The target is a bacterial PIN domain-containing protein. The site of interest is a mostly helical surface that mixes hydrophobic and charged side chains, and the binder is a nanobody.

Target sequence: MENACPPIVLDTKVLIAGACRHAGSLAYRVLMAVLDGQIQLMLTEGIVAEYADVLGRLPVRKLTGLTAKQNADLILDLISLSHQTQLHFSWRPNLLDEANNKFIEAAIAATAIIVTYNVRDFSHLDLVKHGWDVMTPLEFTTLYDVEN

Starting nanobody: QVQLQESGGGLVQPGGSLRLSCAASGFTFSNYIMSWVRQAPGEGREWVSYIRRGGYFQYYADSVKGRFTIARDNVKNTLYLLMDSLKSDDTAVYYCARGSGRGRGRRRLDGLDVWGQGTQVTVSS

Folding the sequences together gives this model.
């Protein structure tokens, strides 16, 4: 591996944790690396819709401290960075459980690592067979040199 | 017509504080990442901090983290740098710039397309 940081897919809970912006947070470090262009983020239309929905919920806005306008700015920035990486908004494999598989779908399409706190949610046999990896923010930042 | 104009520099003792301002005009300020860059005498330019549009994320060079705070007022089209616990090493001309580069060090300067004239900060006893 020639020191390239692989592209990632962010589980929504990791995005929320990063958007809280706590000093020392590894989710924040990963999110900042994405926004700074160091790490390639992969998005689909379904993932963007989930980000917009979940970030907009009142308990989540209270947690992150972001206004509705700031949430929109964050999402537009993420879309802009992913637009540079050739998003596959219309590509959808024939998956039976869309709500549980949207991150797997993006990871397969882009040869990406799923970054999540719930590794077990993605430890189904299909992930292992295809050689994809699922990591916590700690595991990811331990294995890859994330600058910040 | 696109302009950035810094102000608020001056002479301060070590441990002191200063607030720099940068007035922006000729573009939609709220749509842009904004940076502070500094250049000490005889040195190259050093990226200091950026703030994303809407102000939701800020980032700092390790040399200033914990001591400097970047802020923006998108209504007044003004960028700020609040500098606390100033050291002699902070002596430099401070520039406001539009954009930000990727990565660390000199690469952060690559994305800066509009620059102000600079304001001098001198930290000396």
């Amino acid at each position: 591996m020639e020191n390239a940081c692989p592209p990632i897919v962010l589980d929504t809970k990791v995005l929320i944790a990063g958007a809280c912006r706590h000093a020392g947070s590894l989710a924040y470090r990963v999110l900042m690396a994405v926004l700074d262009g160091q790490i390639q983020l992969m998005l689909t239309e379904g993932i963007v819709a989930e980000y917009a929905d979940v970030l907009g919920r009142l308990p989540v806005r209270k947690l992150t401290g972001l206004t509705a306008k700031q949430n929109a700015d964050l999402i537009l920035d993420l879309i802009s960075l992913s637009h540079q990486t050739q998003l596959h908004f219309s590509w959808r494999p024939n998956l039976l459980d869309e709500a549980n598989n949207k991150f797997i779908e993006a990871a397969i399409a882009a040869t990406a690592i799923i970054v999540t706190y719930n590794v077990r949610d993605f430890s189904h046999l299909d992930l292992v067979k295809h050689g994809w990896d699922v990591m916590t923010p700690l595991e990811f930042t331990t294995l890859y040199d994330v600058e910040n | 017509q696109v302009q950035l104009q810094e102000s608020g520099g001056g002479l301060v003792q070590p441990g002191g504080s200063l607030r720099l301002s940068c007035a922006a005009s000729g573009f939609t300020f709220s749509n842009y990442i904004m940076s502070w860059v500094r250049q000490a005498p005889g040195e190259g330019r050093e990226w200091v901090s950026y703030i994303r549009r809407g102000g939701y994320f800020q980032y700092y060079a390790d040399s200033v983290k914990g001591r400097f705070t970047i802020a923006r007022d998108n209504v007044k089209n003004t960028l700020y740098l609040l500098m606390d616990s100033l050291k002699s090493d902070d002596t430099a001309v401070y520039y406001c710039a539009r954009g930000s580069g990727r990565g660390r060090g000199r690469r952060r300067l690559d994305g800066l397309d509009v620059w102000g004239q600079g304001t001098q900060v001198t930290v000396s006893s």

Every structure and effect described here is predicted, and none comes from measurement. Residues are numbered sequentially along each chain, not by an antibody scheme. Each mutant is compared with the parent sequence, meaning the best design so far.

What happens on changing the binder's arginine 52 to tyrosine, in the CDR2 loop? The starting nanobody has no reliable placement on the target, so Arg52 has no contacts to judge by. The mutation is predicted to be harmful. The mutant's placement is also uncertain, leaving the cause unknown.

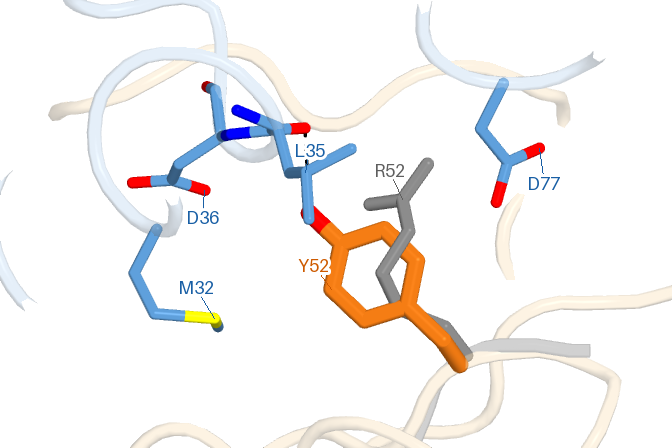
Arginine 52 to tyrosine, with the old side chain in gray, the new one in orange, and target Met32, Leu35, Asp36 and Asp77 in blue. Dashes in these pictures mark polar contacts in a single prediction; only those that persist from model to model count as bonds in the text.

How does a bulkier CDR2 fare, with glycine 54 to methionine and tyrosine 56 to tryptophan? Neither old residue has an assignable partner. Together the mutations are predicted to destabilize the complex. No dependable binding geometry emerges, and neither can be blamed alone.

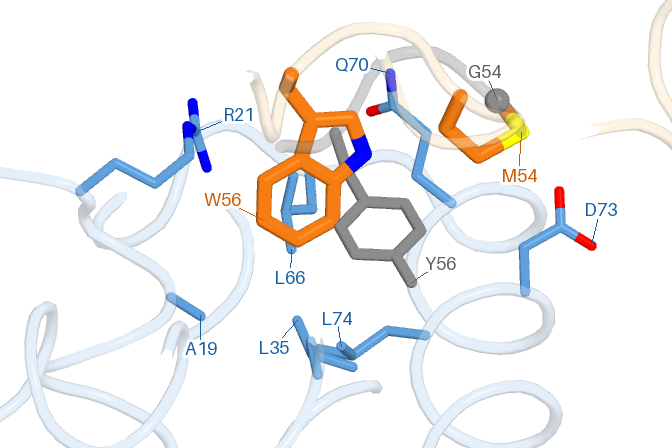
Glycine 54 to methionine and tyrosine 56 to tryptophan, with target residues including Arg21, Leu66, Gln70 and Asp73.

What about tyrosine 56 to histidine and phenylalanine 57 to histidine, making two CDR2 rings with no established contacts more polar? This pair is predicted to be harmful. The nanobody still has no settled position, so contacts offer no explanation.

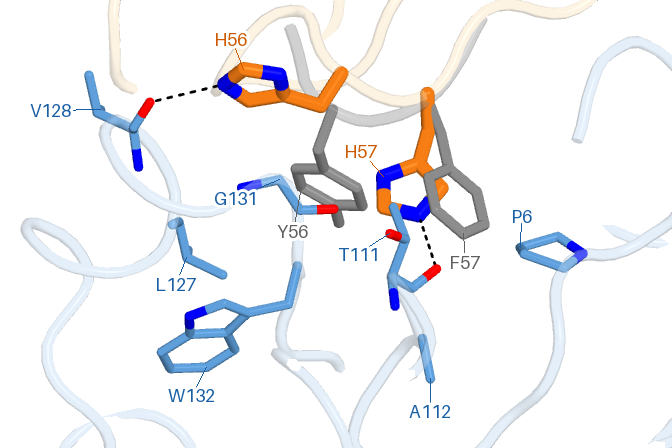
Tyrosine 56 and phenylalanine 57 to histidine, with the parent overlaid on the mutant's pose near target residues including Leu127, Val128 and Trp132.

Does it matter if glutamine 58 goes to isoleucine in CDR2 and arginine 102 to asparagine in CDR3? Again, the old contacts are unknown. Predicted stability is about unchanged. The placement remains uncertain, and the starting design stays the parent sequence.

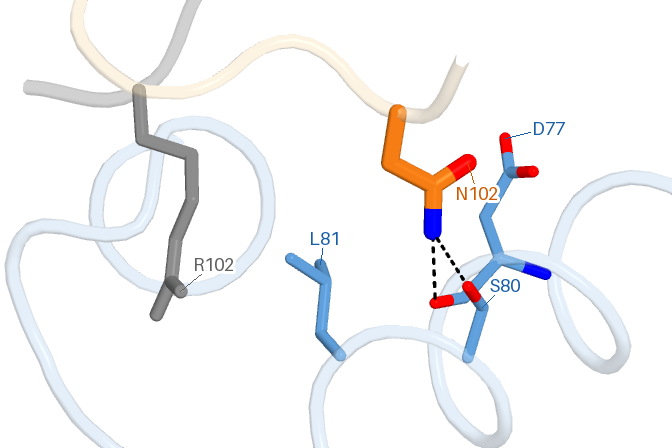
Arginine 102 to asparagine, with the parent overlaid on the mutant's pose beside target Asp77, Ser80 and Leu81.

What if that CDR3 residue, still without a known partner, reverses its charge through arginine 102 to aspartate? This is predicted to stabilize the complex greatly, and the mutant becomes the parent sequence. The nanobody now takes a defined position, with a hydrogen bond from the backbone of Asp102 to target Ser80. A backbone bond does not explain the side-chain preference, but a short acidic residue may organize this arginine-rich loop by easing its internal repulsion.

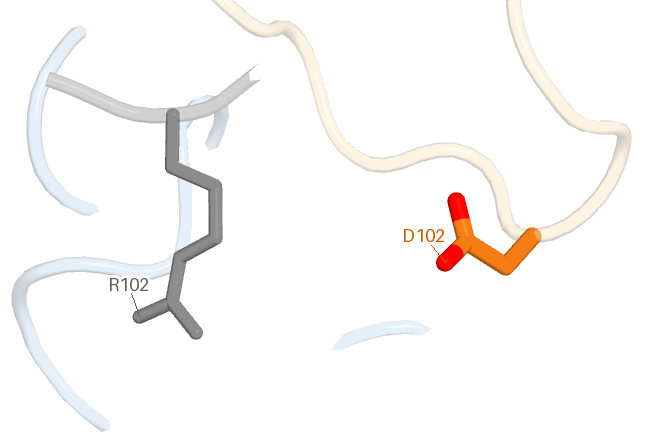
Arginine 102 to aspartate, with the parent overlaid on the mutant's pose and no target residue near enough to draw.

Does length matter at this Ser80 contact, as in aspartate 102 to glutamate? The longer acid is predicted to destabilize the complex. Glu102 has no lasting hold on the target. Although binder Tyr50 gains contact with target Met32, binder Tyr56 loses its backbone hydrogen bond to target Arg21, and binder Arg104 leaves target Gly37. Charge alone thus seems insufficient to explain aspartate's advantage.

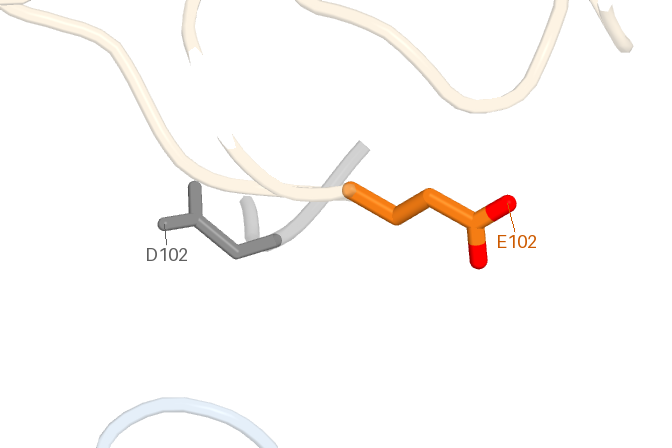
Aspartate 102 to glutamate, with no target residue within drawing range.

Binder Arg53 forms a salt bridge with target Asp77, so what follows from arginine 53 to lysine? The swap is predicted to be harmless, though without benefit, and is not kept. Lys53 preserves the bridge, while binder Tyr56 loses its backbone bond to target Arg21. Either positive side chain appears able to serve here.

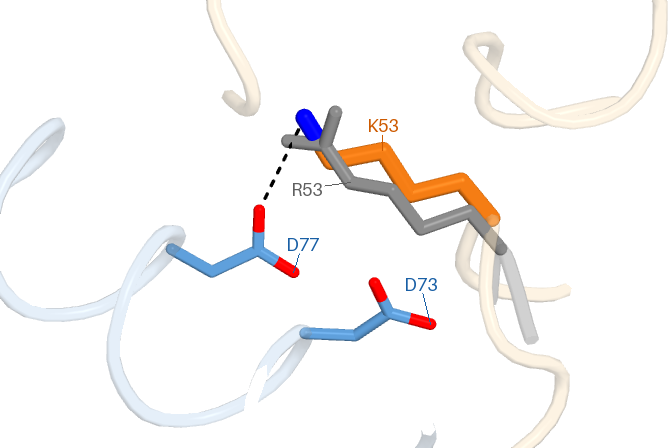
Arginine 53 to lysine, beside target Asp73 and Asp77.

What does glycine 55 to asparagine do, at a CDR2 position that only grazes target Gln70? Its predicted effect is neutral, and the parent sequence stands. Asn55 finds no steady partner. Binder Gly54 and Tyr56 give up their backbone bonds to target Gln70 and Arg21, and Tyr56 leaves target Asp73. In exchange, Tyr56 rests against Arg21 and bonds to target Tyr28, while binder Tyr59 bonds to the backbone of target Met32. Gains and losses plausibly cancel.

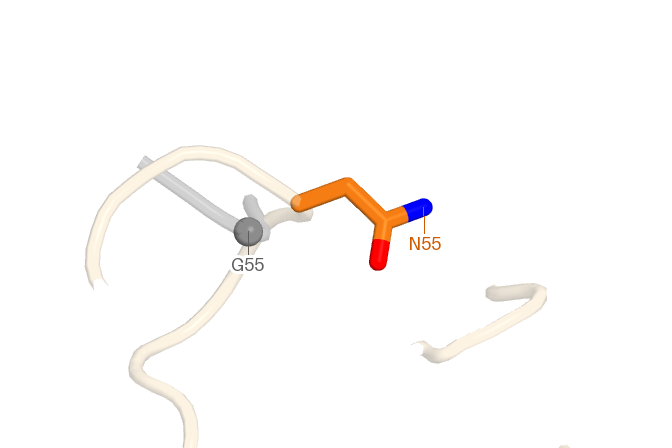
Glycine 55 to asparagine, with the parent overlaid on the mutant's pose and no target residue close enough to show.

In CDR3, Gly105 makes a backbone-to-backbone hydrogen bond with target Leu35. How does glycine 105 to isoleucine turn out? It is predicted to be severely harmful. The nanobody can no longer be placed reliably, perhaps because a bulky, branched residue cannot adopt the loop shape that glycine allows.

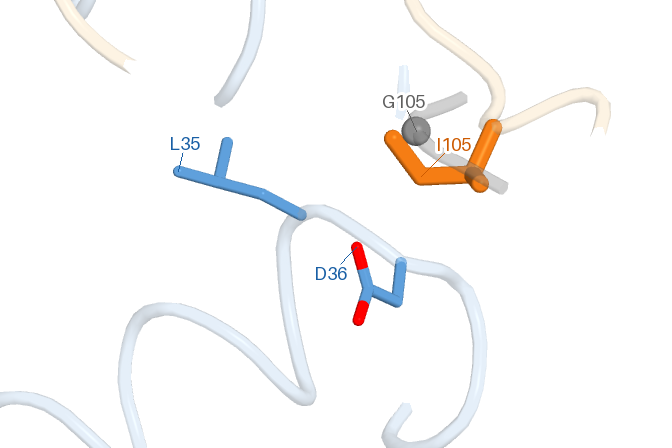
Glycine 105 to isoleucine, next to target Leu35 and Asp36.

And glycine 105 to tyrosine, combined with arginine 108 to lysine? These replace the partner of target Leu35 and a CDR3 residue that merely brushes target Glu147. The prediction is a less stable complex. Tyr105 lies against target Asp36, but Lys108 has no persistent contact and binder Arg104 loses target Gly37. The ring may displace the loop, though the two mutations cannot be separated.

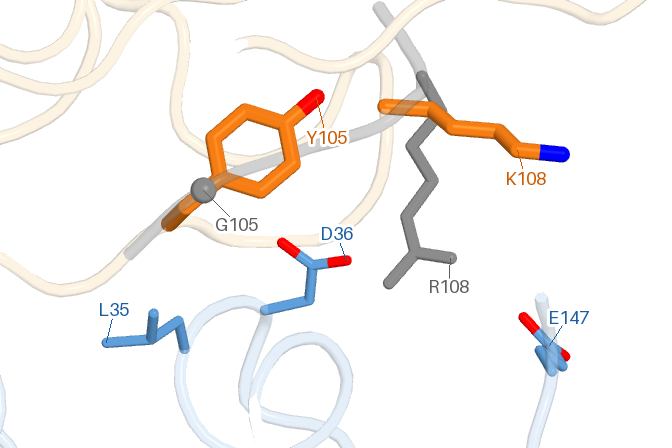
Glycine 105 to tyrosine and arginine 108 to lysine, with target Leu35, Asp36 and Glu147.

What of glycine 105 to alanine, which adds only a methyl group beside the bond to target Leu35? This is predicted to destabilize the complex. The backbone bond survives, yet binder Arg104 again loses target Gly37. All three replacements are consistent with a loop that needs glycine's small size or flexibility.

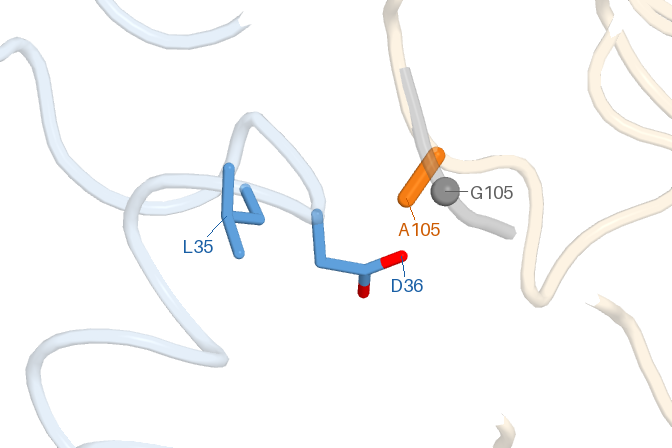
Glycine 105 to alanine, alongside target Leu35 and Asp36.

The backbones of binder Gly54 and Asp102 bond to target Gln70 and Ser80, respectively. What results from glycine 54 to arginine with aspartate 102 to leucine? The pair is predicted to destabilize the complex greatly. The defined binding geometry disappears. Losing aspartate may undo its earlier benefit, but crowding at position 54 could also contribute.

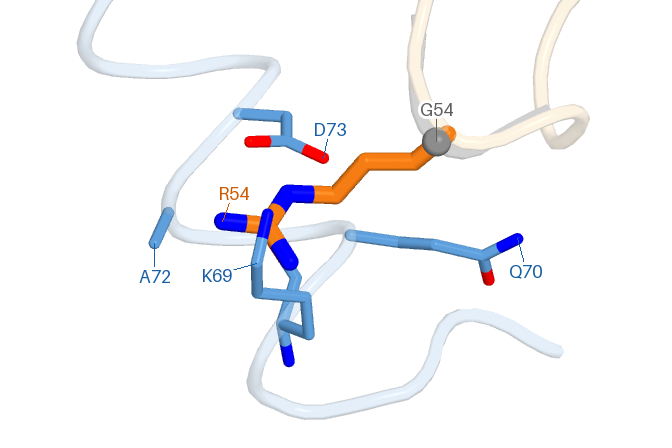
Glycine 54 to arginine, with the mutant overlaid on the parent's pose near target Lys69, Gln70, Ala72 and Asp73.

Binder Arg52 lies against target Leu35 and forms a salt bridge with target Asp77. How does arginine 52 to asparagine fare? It is predicted to be very harmful. No trustworthy placement remains, possibly because a short, neutral, polar side chain supplies neither arginine's charge nor its hydrocarbon stem.

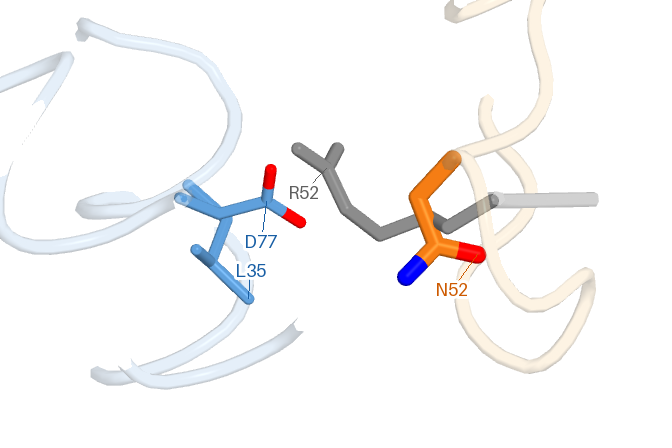
Arginine 52 to asparagine, with target Leu35 and Asp77.

What about arginine 52 to leucine, at that same Leu35 and Asp77 contact, together with arginine 104 to lysine, where CDR3 touches target Gly37? The combination is predicted to be helpful, and both mutations enter the parent sequence. Leu52 sits against Leu35 and Asp77 without a salt bridge, while Lys104 has no steady partner.

The nanobody also shifts. Its Arg53, Tyr56 and Phe57 gain packing against target Asp77, Leu66 and Leu74, respectively, while the backbone bonds to target Gln70 and Arg21 and the contact of Tyr56 with target Asp73 disappear. Leucine may suit the hydrophobic Leu35 in a way that polar asparagine or bulky tyrosine does not, although tyrosine was tried in a different background and neither mutation here was tested alone.

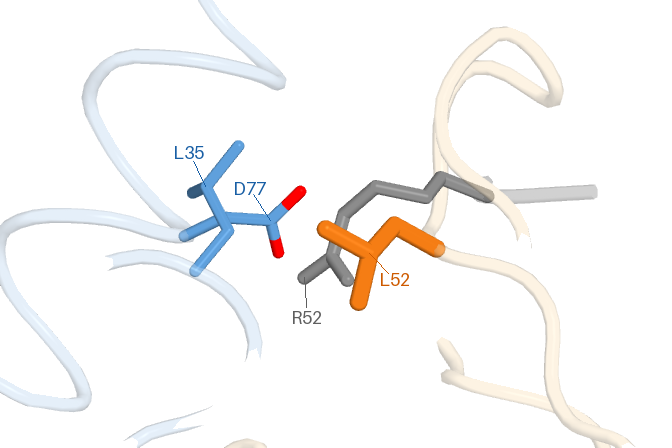
Arginine 52 to leucine, with target Leu35 and Asp77.

Binder Tyr56 now rests against target Arg21, Leu66 and Gln70. What does tyrosine 56 to valine do? It is predicted to stabilize the complex and is carried forward. Val56 touches the same residues, so the contacts alone do not explain the gain. A compact hydrophobic side chain may fit here more easily than a ring.

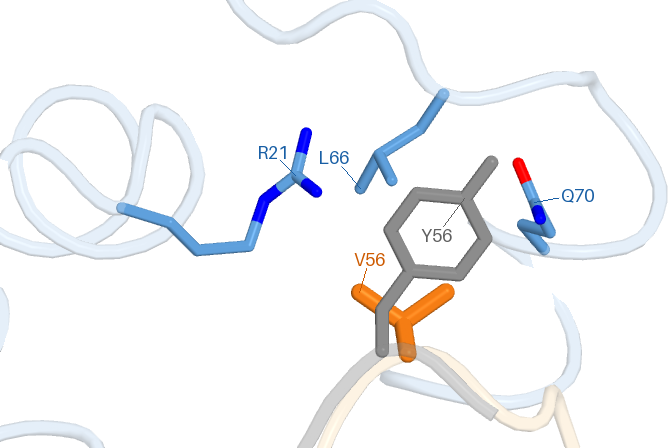
Tyrosine 56 to valine, among target Arg21, Leu66 and Gln70.

How does glycine 103 to tyrosine affect a CDR3 position that only skims target Ser80? It is predicted to make little difference and is not kept. Tyr103 makes only glancing contact with target Ser80 and Leu81. Binder Arg106 moves its hydrogen bond from the backbone of target Leu35 to that of Gly37, and its packing from Leu81 to Gly37, apparently an even trade.

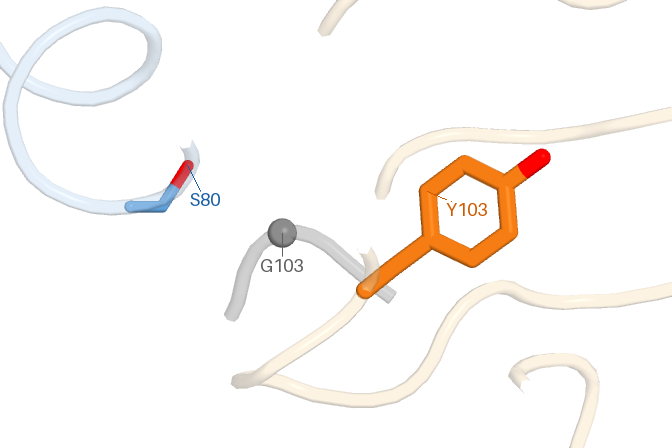
Glycine 103 to tyrosine, near target Ser80.

The best design overall combines arginine 52 to leucine, tyrosine 56 to valine, arginine 102 to aspartate and arginine 104 to lysine. Its interface is modelled with confidence, and its complex is predicted to be far more stable than the starting one.

Final nanobody: QVQLQESGGGLVQPGGSLRLSCAASGFTFSNYIMSWVRQAPGEGREWVSYILRGGVFQYYADSVKGRFTIARDNVKNTLYLLMDSLKSDDTAVYYCARGSGDGKGRRRLDGLDVWGQGTQVTVSS

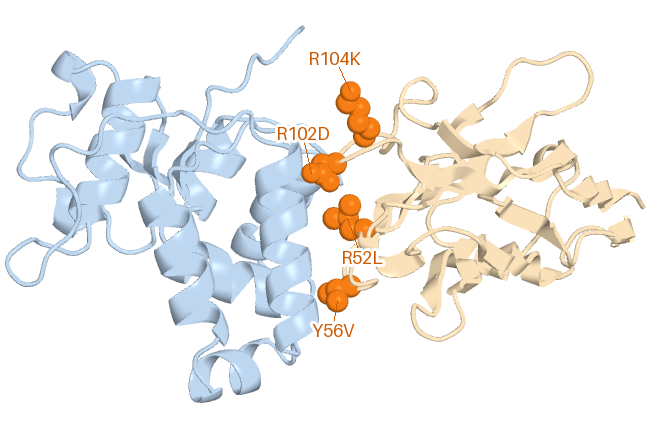
The whole final complex, with the target in pale blue, the binder in pale orange and the side chains that differ from the start as orange spheres.

Against this target, the predictions favor a hydrophobic CDR2 center with charged and polar partners around it. Binder Phe57 lies among target Arg21, Tyr28, Leu31, Met32, Leu35 and Leu74, flanked by the aliphatic binder residues Leu52 and Val56. A positive side chain at binder position 53 pairs with target Asp77. Target Asp36 takes a salt bridge from binder Arg107 and a hydrogen bond from binder Tyr50. Binder Tyr59 and Arg106 also lean on Asp36 while bonding to the target backbone at Met32 and Leu35, and framework Lys65 reaches the backbone of target Asn148.

The predictions also favor aspartate at binder position 102 and glycine at 105, probably for loop shape, since neither is among the main final contacts. They argue against lengthening that acid, adding a side chain at 105, or placing a short polar residue such as asparagine at 52.